How can a binder grip a surface that mixes charges of both signs with only small nonpolar patches? That was the problem posed by this site on a pyridoxamine 5'-phosphate oxidase family protein from Mycobacteriales. The binder was a nanobody, and both chains are numbered sequentially. All structures and binding effects here were computed, and none has been tested experimentally.

Target: MVRALLDVEITELLQADTVARLATIDPDGYPHVTPIWFLWTADAFHFTSYRDRPHLDRIHADPRVGLVIDIEDELRADGERPNRQVRVTGDAVLTPDTDYLWTDRIRAKYLGAAGDRPRNRERILITVRPREIVAVASV

Starting binder: DVQLQESGGGLVQAGGSLRLSCAASGSTSGIKMMGWWRQAPGKEREFVARINRRGSTLLADSVKGRFTISIDSAENTLALQMNRLKPEDTAVYYCFAYVDRVYWGQGTQVTVSS

Computed backbone of the complex, before any changes:
């Protein structure tokens, strides 16, 4: 069975420290899926990566992306374990993550602090404003 | 490695047309895809169009119906025909080629006056 998520459930899911799965398209039309941390703010999904990651080259050649964020719920008395999920399609925009500003914000979400990692490599911000969002609980 | 050289930029009135070219040289046999991004003053780069080896194209929504991308495989030359140009099309246009990674050209300026 599938039901729509309430707005509060969508907010809760997008604020959770679950890992997003980001899909990118290669030149032959095959999807590639990368586990990646995200931040939802300002009506967009934000991700960061080092400049030389293959998914960035794929986005440069074809900016259409997909992503999913999900959580498994607790086992219910009826024997079902719902999965709450947000599925998104959109076009990615790539910009420098100047001073690791977005990397720090994302790390704070997942780790509680930005950390003190070396900043000697360029990181790229991936911004996805949704074309379509589907938010459901499914069993 | 692949080297890319853009040409055909310039100044044009709104409603006018320009044709950009991008010549690829070097190790060109491995090129899987070519295309264009652009960067307007004070803005981030944005995708414009790409074409793969089979001739399949993708254009950004903002240019669909106005721009056409093509490749002359005999000359290894990518072209972008830009029609009904608008002031918001003003940007530096960068050619790219995808081999094992993306290679970029130096860019060519397009200025559309109102």
């Amino acid at each position: 069975m599938v039901r729509a998520l309430l707005d509060v459930e969508i907010t809760e899911l997008l604020q959770a420290d679950t890992v997003a799965r980001l899909a990118t398209i290669d030149p032959d039309g095959y999807p590639h899926v990368t586990p990646i941390w995200f931040l939802w703010t300002a009506d967009a999904f934000h991700f960061t990566s080092y400049r030389d990651r293959p998914h960035l080259d794929r986005i440069h050649a074809d900016p259409r992306v997909g992503l999913v964020i999900d959580i498994e719920d607790e086992l219910r008395a009826d024997g079902e374990r719902p999965n709450r999920q947000v599925r998104v399609t959109g076009d990615a925009v790539l910009t420098p993550d100047t001073d690791y500003l977005w990397t720090d914000r994302i790390r704070a979400k997942y780790l509680g602090a930005a950390g003190d990692r070396p900043r000697n490599r360029e990181r790229i911000l991936i911004t996805v404003r949704p074309r379509e969002i589907v938010a459901v609980a499914s069993v | 490695d692949v080297q890319l050289q853009e040409s055909g930029g310039g100044l044009v009135q709104a409603g006018g047309s320009l044709r950009l070219s991008c010549a690829a040289s070097g190790s060109t046999s491995g090129i899987k895809m070519m295309g264009w991004w652009r960067q307007a003053p004070g803005k981030e780069r944005e995708f414009v169009a790409r074409i793969n080896r089979r001739g399949s194209t993708l254009l950004a929504d903002s240019v669909k119906g106005r721009f056409t991308i093509s490749i002359d495989s005999a000359e290894n030359t990518l072209a972008l025909q830009m029609n009904r140009l608008k002031p918001e099309d003003t940007a530096v246009y960068y050619c790219f080629a995808y081999v094992d990674r993306v290679y970029w050209g130096q860019g060519t300026q397009v200025t559309v006056s109102s």

The target presented a helix bearing D57, H60 and A61, loops bearing P27, D28, D62 and P63, and strands bearing R64 and R131. Each variant was built on and compared with the best design so far, called the template.

K32→H in CDR1 with L58→F in CDR2 likely made a far poorer binder than the template. The binder's K32 had rested on target P27, and its L58 on target R64. The variant could not be placed reliably on the target, so neither ring could be singled out.

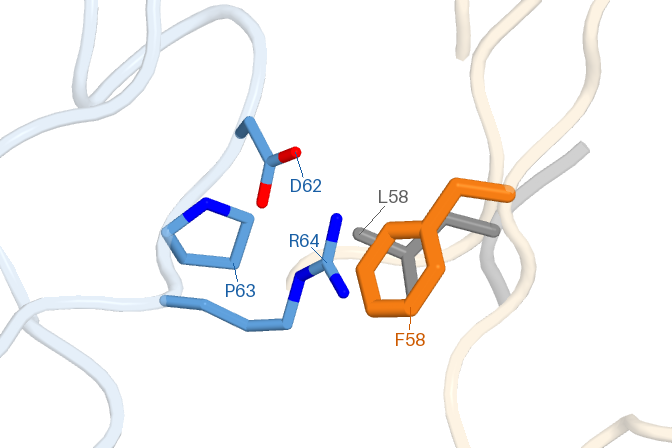
L58→F beside target D62, P63 and R64, with the old side chain gray, the new one orange and target residues blue. Throughout, dashed lines are the polar contacts of just the one model drawn; some don't hold up in repeat predictions, and the text doesn't count them.

For the variant with L58→Y and, in CDR3, R101→M, the interface was predicted to bind worse. The leucine had lain against target R64, while the arginine only grazed target D57. Added bulk or lost charge might have mattered, but the binding geometry was too uncertain to say.

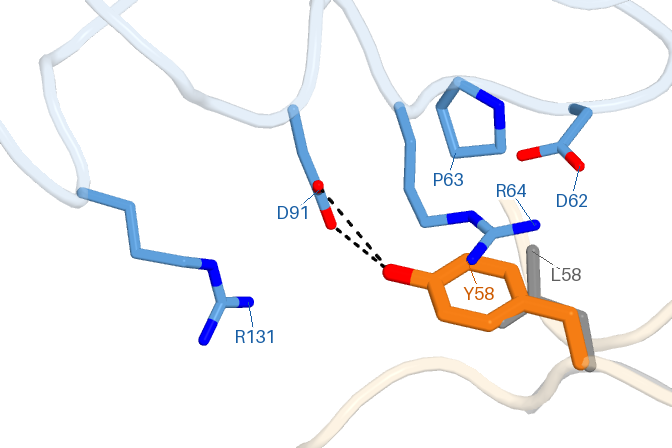
L58→Y with target D62, P63, R64, D91 and R131.

With F96→M in CDR3, the modeled association seemed to deteriorate. The phenylalanine had covered target A61, and no dependable arrangement emerged for methionine. A rigid, flat ring may cover a small methyl group better than a flexible chain does.

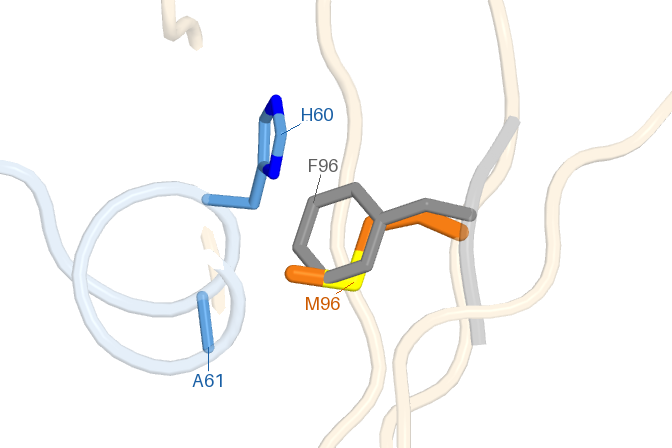
F96→M near target H60 and A61.

Under N52→M in CDR2 together with F96→M, the interface was expected to become much weaker. The binder's N52 had only brushed target P27, and the new contacts were unresolved. Since F96→M alone cost less, the longer side chain at 52 probably added to the penalty.

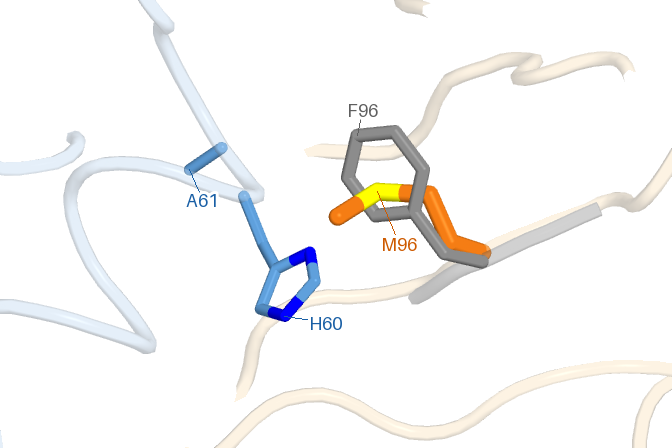
F96→M, from the double substitution, near target H60 and A61.

Judged against the template, L58→V conferred greatly diminished predicted binding. No trustworthy complex formed in the model. Valine is nonpolar too, but it is shorter and branches nearer the backbone, so it may have failed to reach target R64.

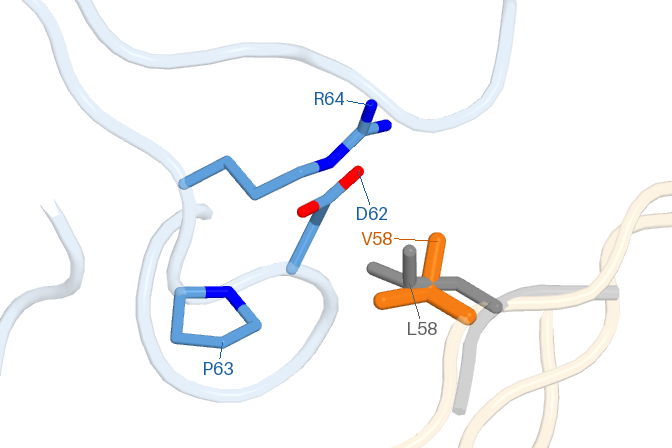
L58→V beside target D62, P63 and R64.

Predicted binding after S56→D in CDR2 improved, and this variant became the template. Neither serine nor aspartate touched the target consistently, so the contacts did not explain the gain. An effect on loop shape or longer-range electrostatics was possible.

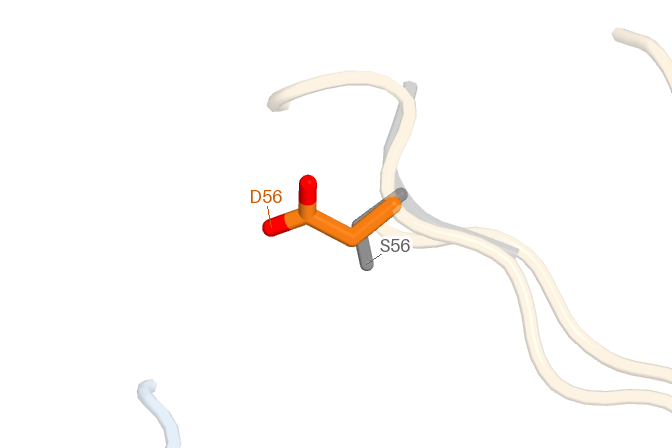
S56→D, with no target residue close enough to be drawn.

L58→W likely gave a far poorer binder than the new template. The leucine's contact with target R64 gave way to an uncertain binding mode. Tryptophan can stack against arginine, but here its large ring may not have fitted.

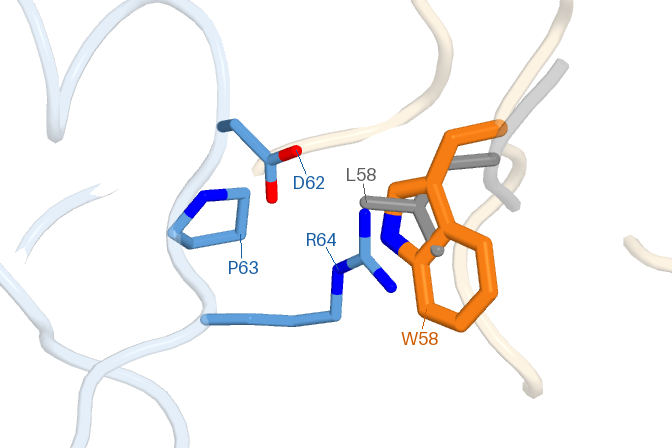
L58→W beside target D62, P63 and R64.

For the variant combining N52→S with L58→W, the interface bound worse in the prediction. Asparagine had been at the fringe of target P27 and leucine against target R64. The drop was smaller than with tryptophan alone, but without a credible complex, no serine contact could account for that.

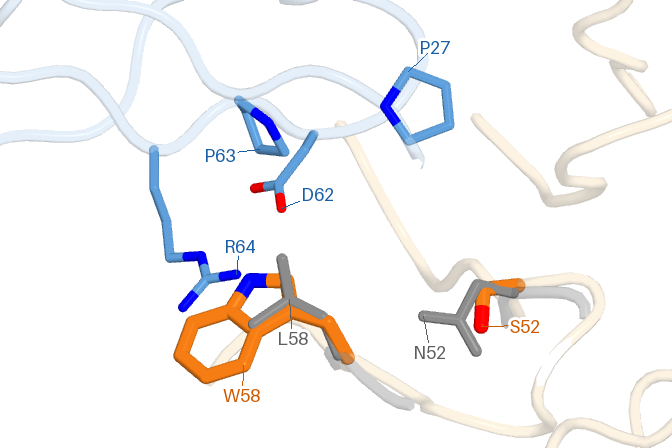
L58→W and N52→S with target P27, D62, P63 and R64.

With M33→A in CDR1, the computed association seemed to improve greatly, and the substitution was carried forward. Methionine had touched target P27 and A61, whereas alanine reached only P27. Meanwhile, the binder's R50 settled against target A61 and hydrogen-bonded to its backbone, and the binder's N52 bonded to the backbone of target P27. Removing bulk apparently let these neighbors approach the target's main chain.

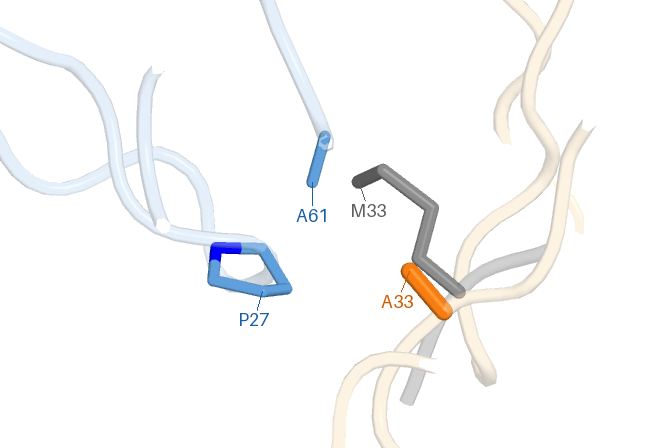
M33→A near target P27 and A61.

Under Y98→L in CDR3, the interface was expected to become neither stronger nor weaker, so the template kept its tyrosine. That ring had spanned target P27, D57, R58 and A61, while leucine retained only P27 and D57. The binder's F96 gained contact with target H60, and its A33 lost P27. These shifts may have balanced out.

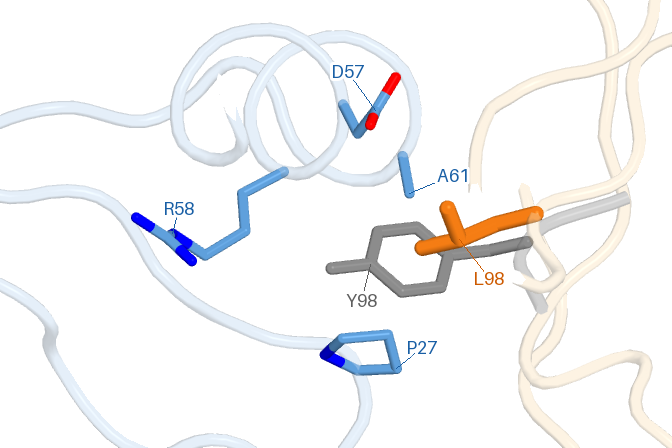
Y98→L among target P27, D57, R58 and A61.

Judged against the template, R54→G in CDR2 with F96→Q conferred sharply diminished predicted binding. Arginine had scarcely met target D28, and phenylalanine had covered target A61. The variant's position on the target was unclear. A polar amide in place of the ring, or a loop loosened by glycine, could have been responsible.

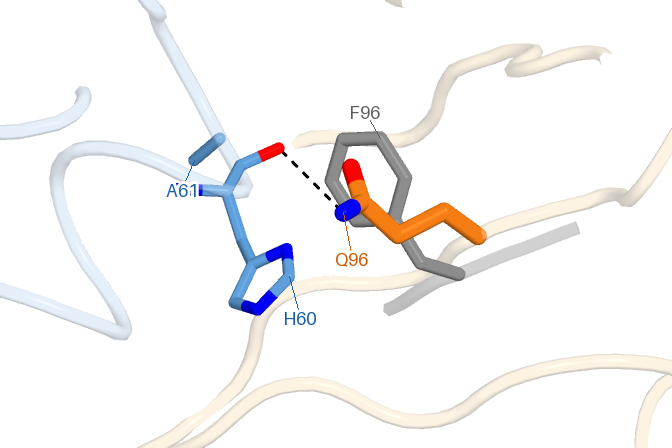
F96→Q near target H60 and A61.

Predicted binding after L58→F alone deteriorated. In this template, leucine lay against target D62 and R64. Phenylalanine kept R64 but exchanged D62 for P63, suggesting that the flat ring fitted this spot less well than the branched chain.

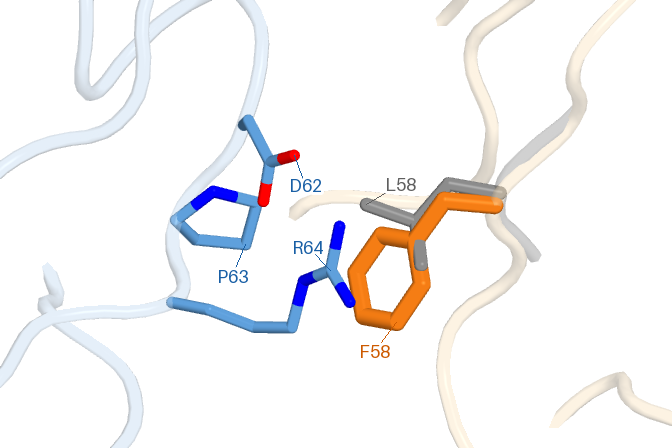
L58→F beside target D62, P63 and R64.

R101→K left the binder likely on par with the template and was not retained. Both side chains were positive and made only glancing contact with target D57. A salt bridge appeared between the binder's R53 and target D28, but brought no evident net benefit.

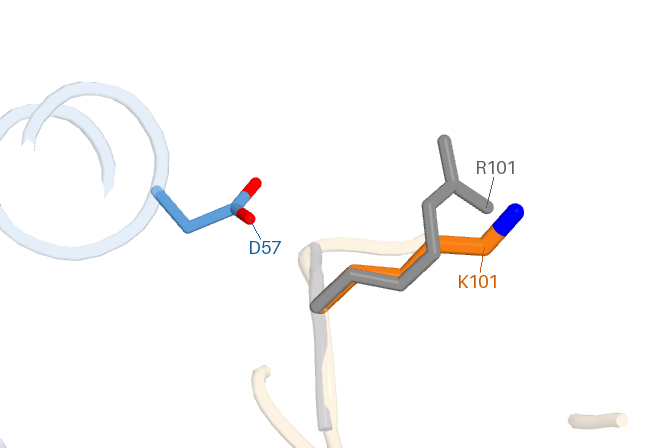
R101→K near target D57.

For the N52→T and Y98→L variant, the interface was predicted to bind better, and both substitutions entered the template. Threonine nestled against target P27, replacing asparagine's hydrogen bond to that residue's backbone. Leucine again gave up target R58 and A61, while the binder's F96 gained H60 and its A33 lost P27. Because Y98→L alone had been neutral, threonine probably supplied the gain, perhaps by laying its methyl group on the proline ring, though it may have needed the leucine alongside.

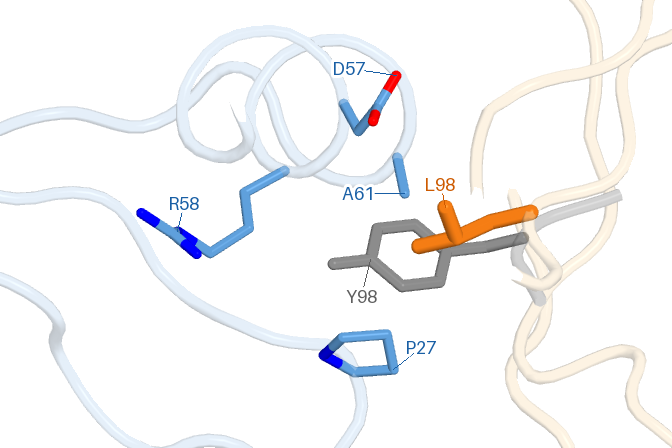
Y98→L, from the double substitution, among target P27, D57, R58 and A61.

With L58→D and, in CDR3, V102→T, the modeled association seemed to deteriorate severely. Aspartate formed a salt bridge with target R64 but also sat near the like charge of target D62. Threonine kept valine's backbone hydrogen bond to target D57 and added hydrogen bonds to D57 and H60, while losing the packing against D57. The binder's A33 regained target P27. Repulsion and the cost of stripping water from polar groups may have outweighed the new bonds, though the substitutions' shares were unknown.

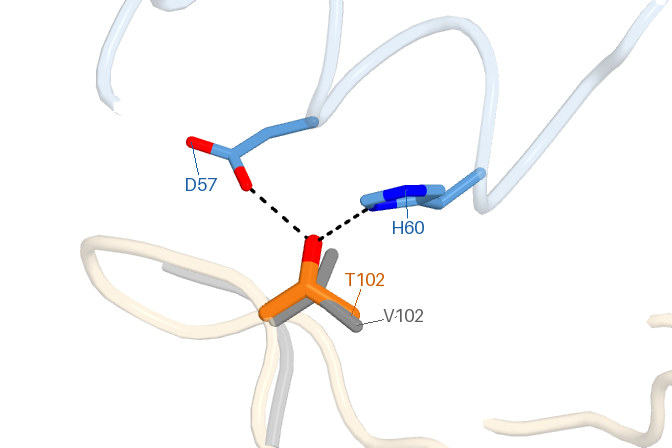
V102→T beside target D57 and H60.

Under T52→Y with L98→F, the interface was expected to become far weaker. Tyrosine stayed on target P27 and hydrogen-bonded to D62, phenylalanine added target R58 and A61 to leucine's contacts, and the binder's K32 formed a salt bridge with target D28. However, the binder's L58 lost target D62, and its F96 and V102 lost their packing on target H60. Together, the larger rings may have pried the binder away from those contacts.

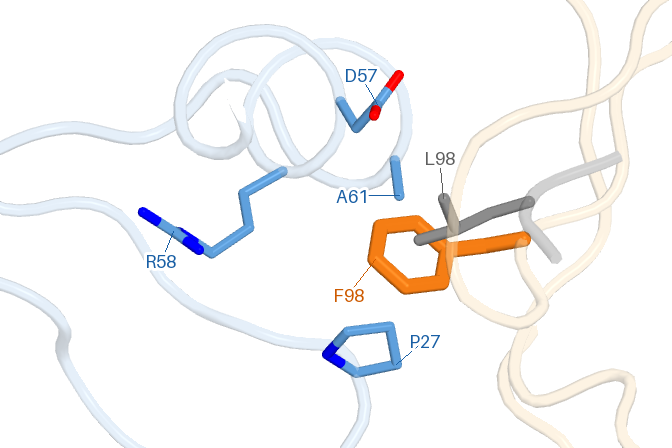
L98→F among target P27, D57, R58 and A61.

The best design overall carried M33→A, N52→T, S56→D and Y98→L. It was predicted to bind far better than the starting nanobody, with a confidently modeled interface.

Final binder: DVQLQESGGGLVQAGGSLRLSCAASGSTSGIKAMGWWRQAPGKEREFVARITRRGDTLLADSVKGRFTISIDSAENTLALQMNRLKPEDTAVYYCFALVDRVYWGQGTQVTVSS

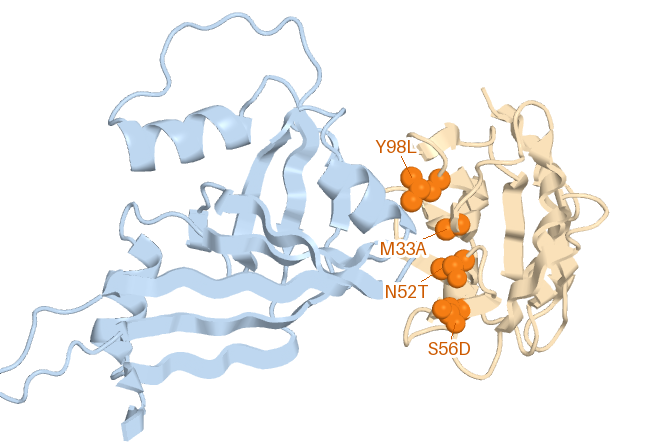
The final complex, with the target pale blue, the binder pale orange and side chains differing from the start as orange spheres.

For this target, the predictions favored close, largely nonpolar packing around its P27 and its helix. The binder's W37, F96, V102 and W104 surrounded target H60, with W37 bonded to that residue's backbone and the backbone of V102 bonded to target D57. Its K32, T52 and L98 met target P27, and its F47 met P63. Charge pairing came from binder R50 with target D62 and binder D61 with target R131, although R50 and D61 were never varied.

At the binder positions explored, the models preferred a small residue at 33, leucine at 58 and phenylalanine at 96. They also favored threonine at 52 paired with leucine at 98, and aspartate at 56 for reasons that remained unclear. They argued against shortening or enlarging the side chain at 58, placing a negative charge there while making 102 polar, and putting rings at 52 and 98 together. Extra hydrogen bonds and salt bridges were no guarantee of better predicted binding when existing packing was lost.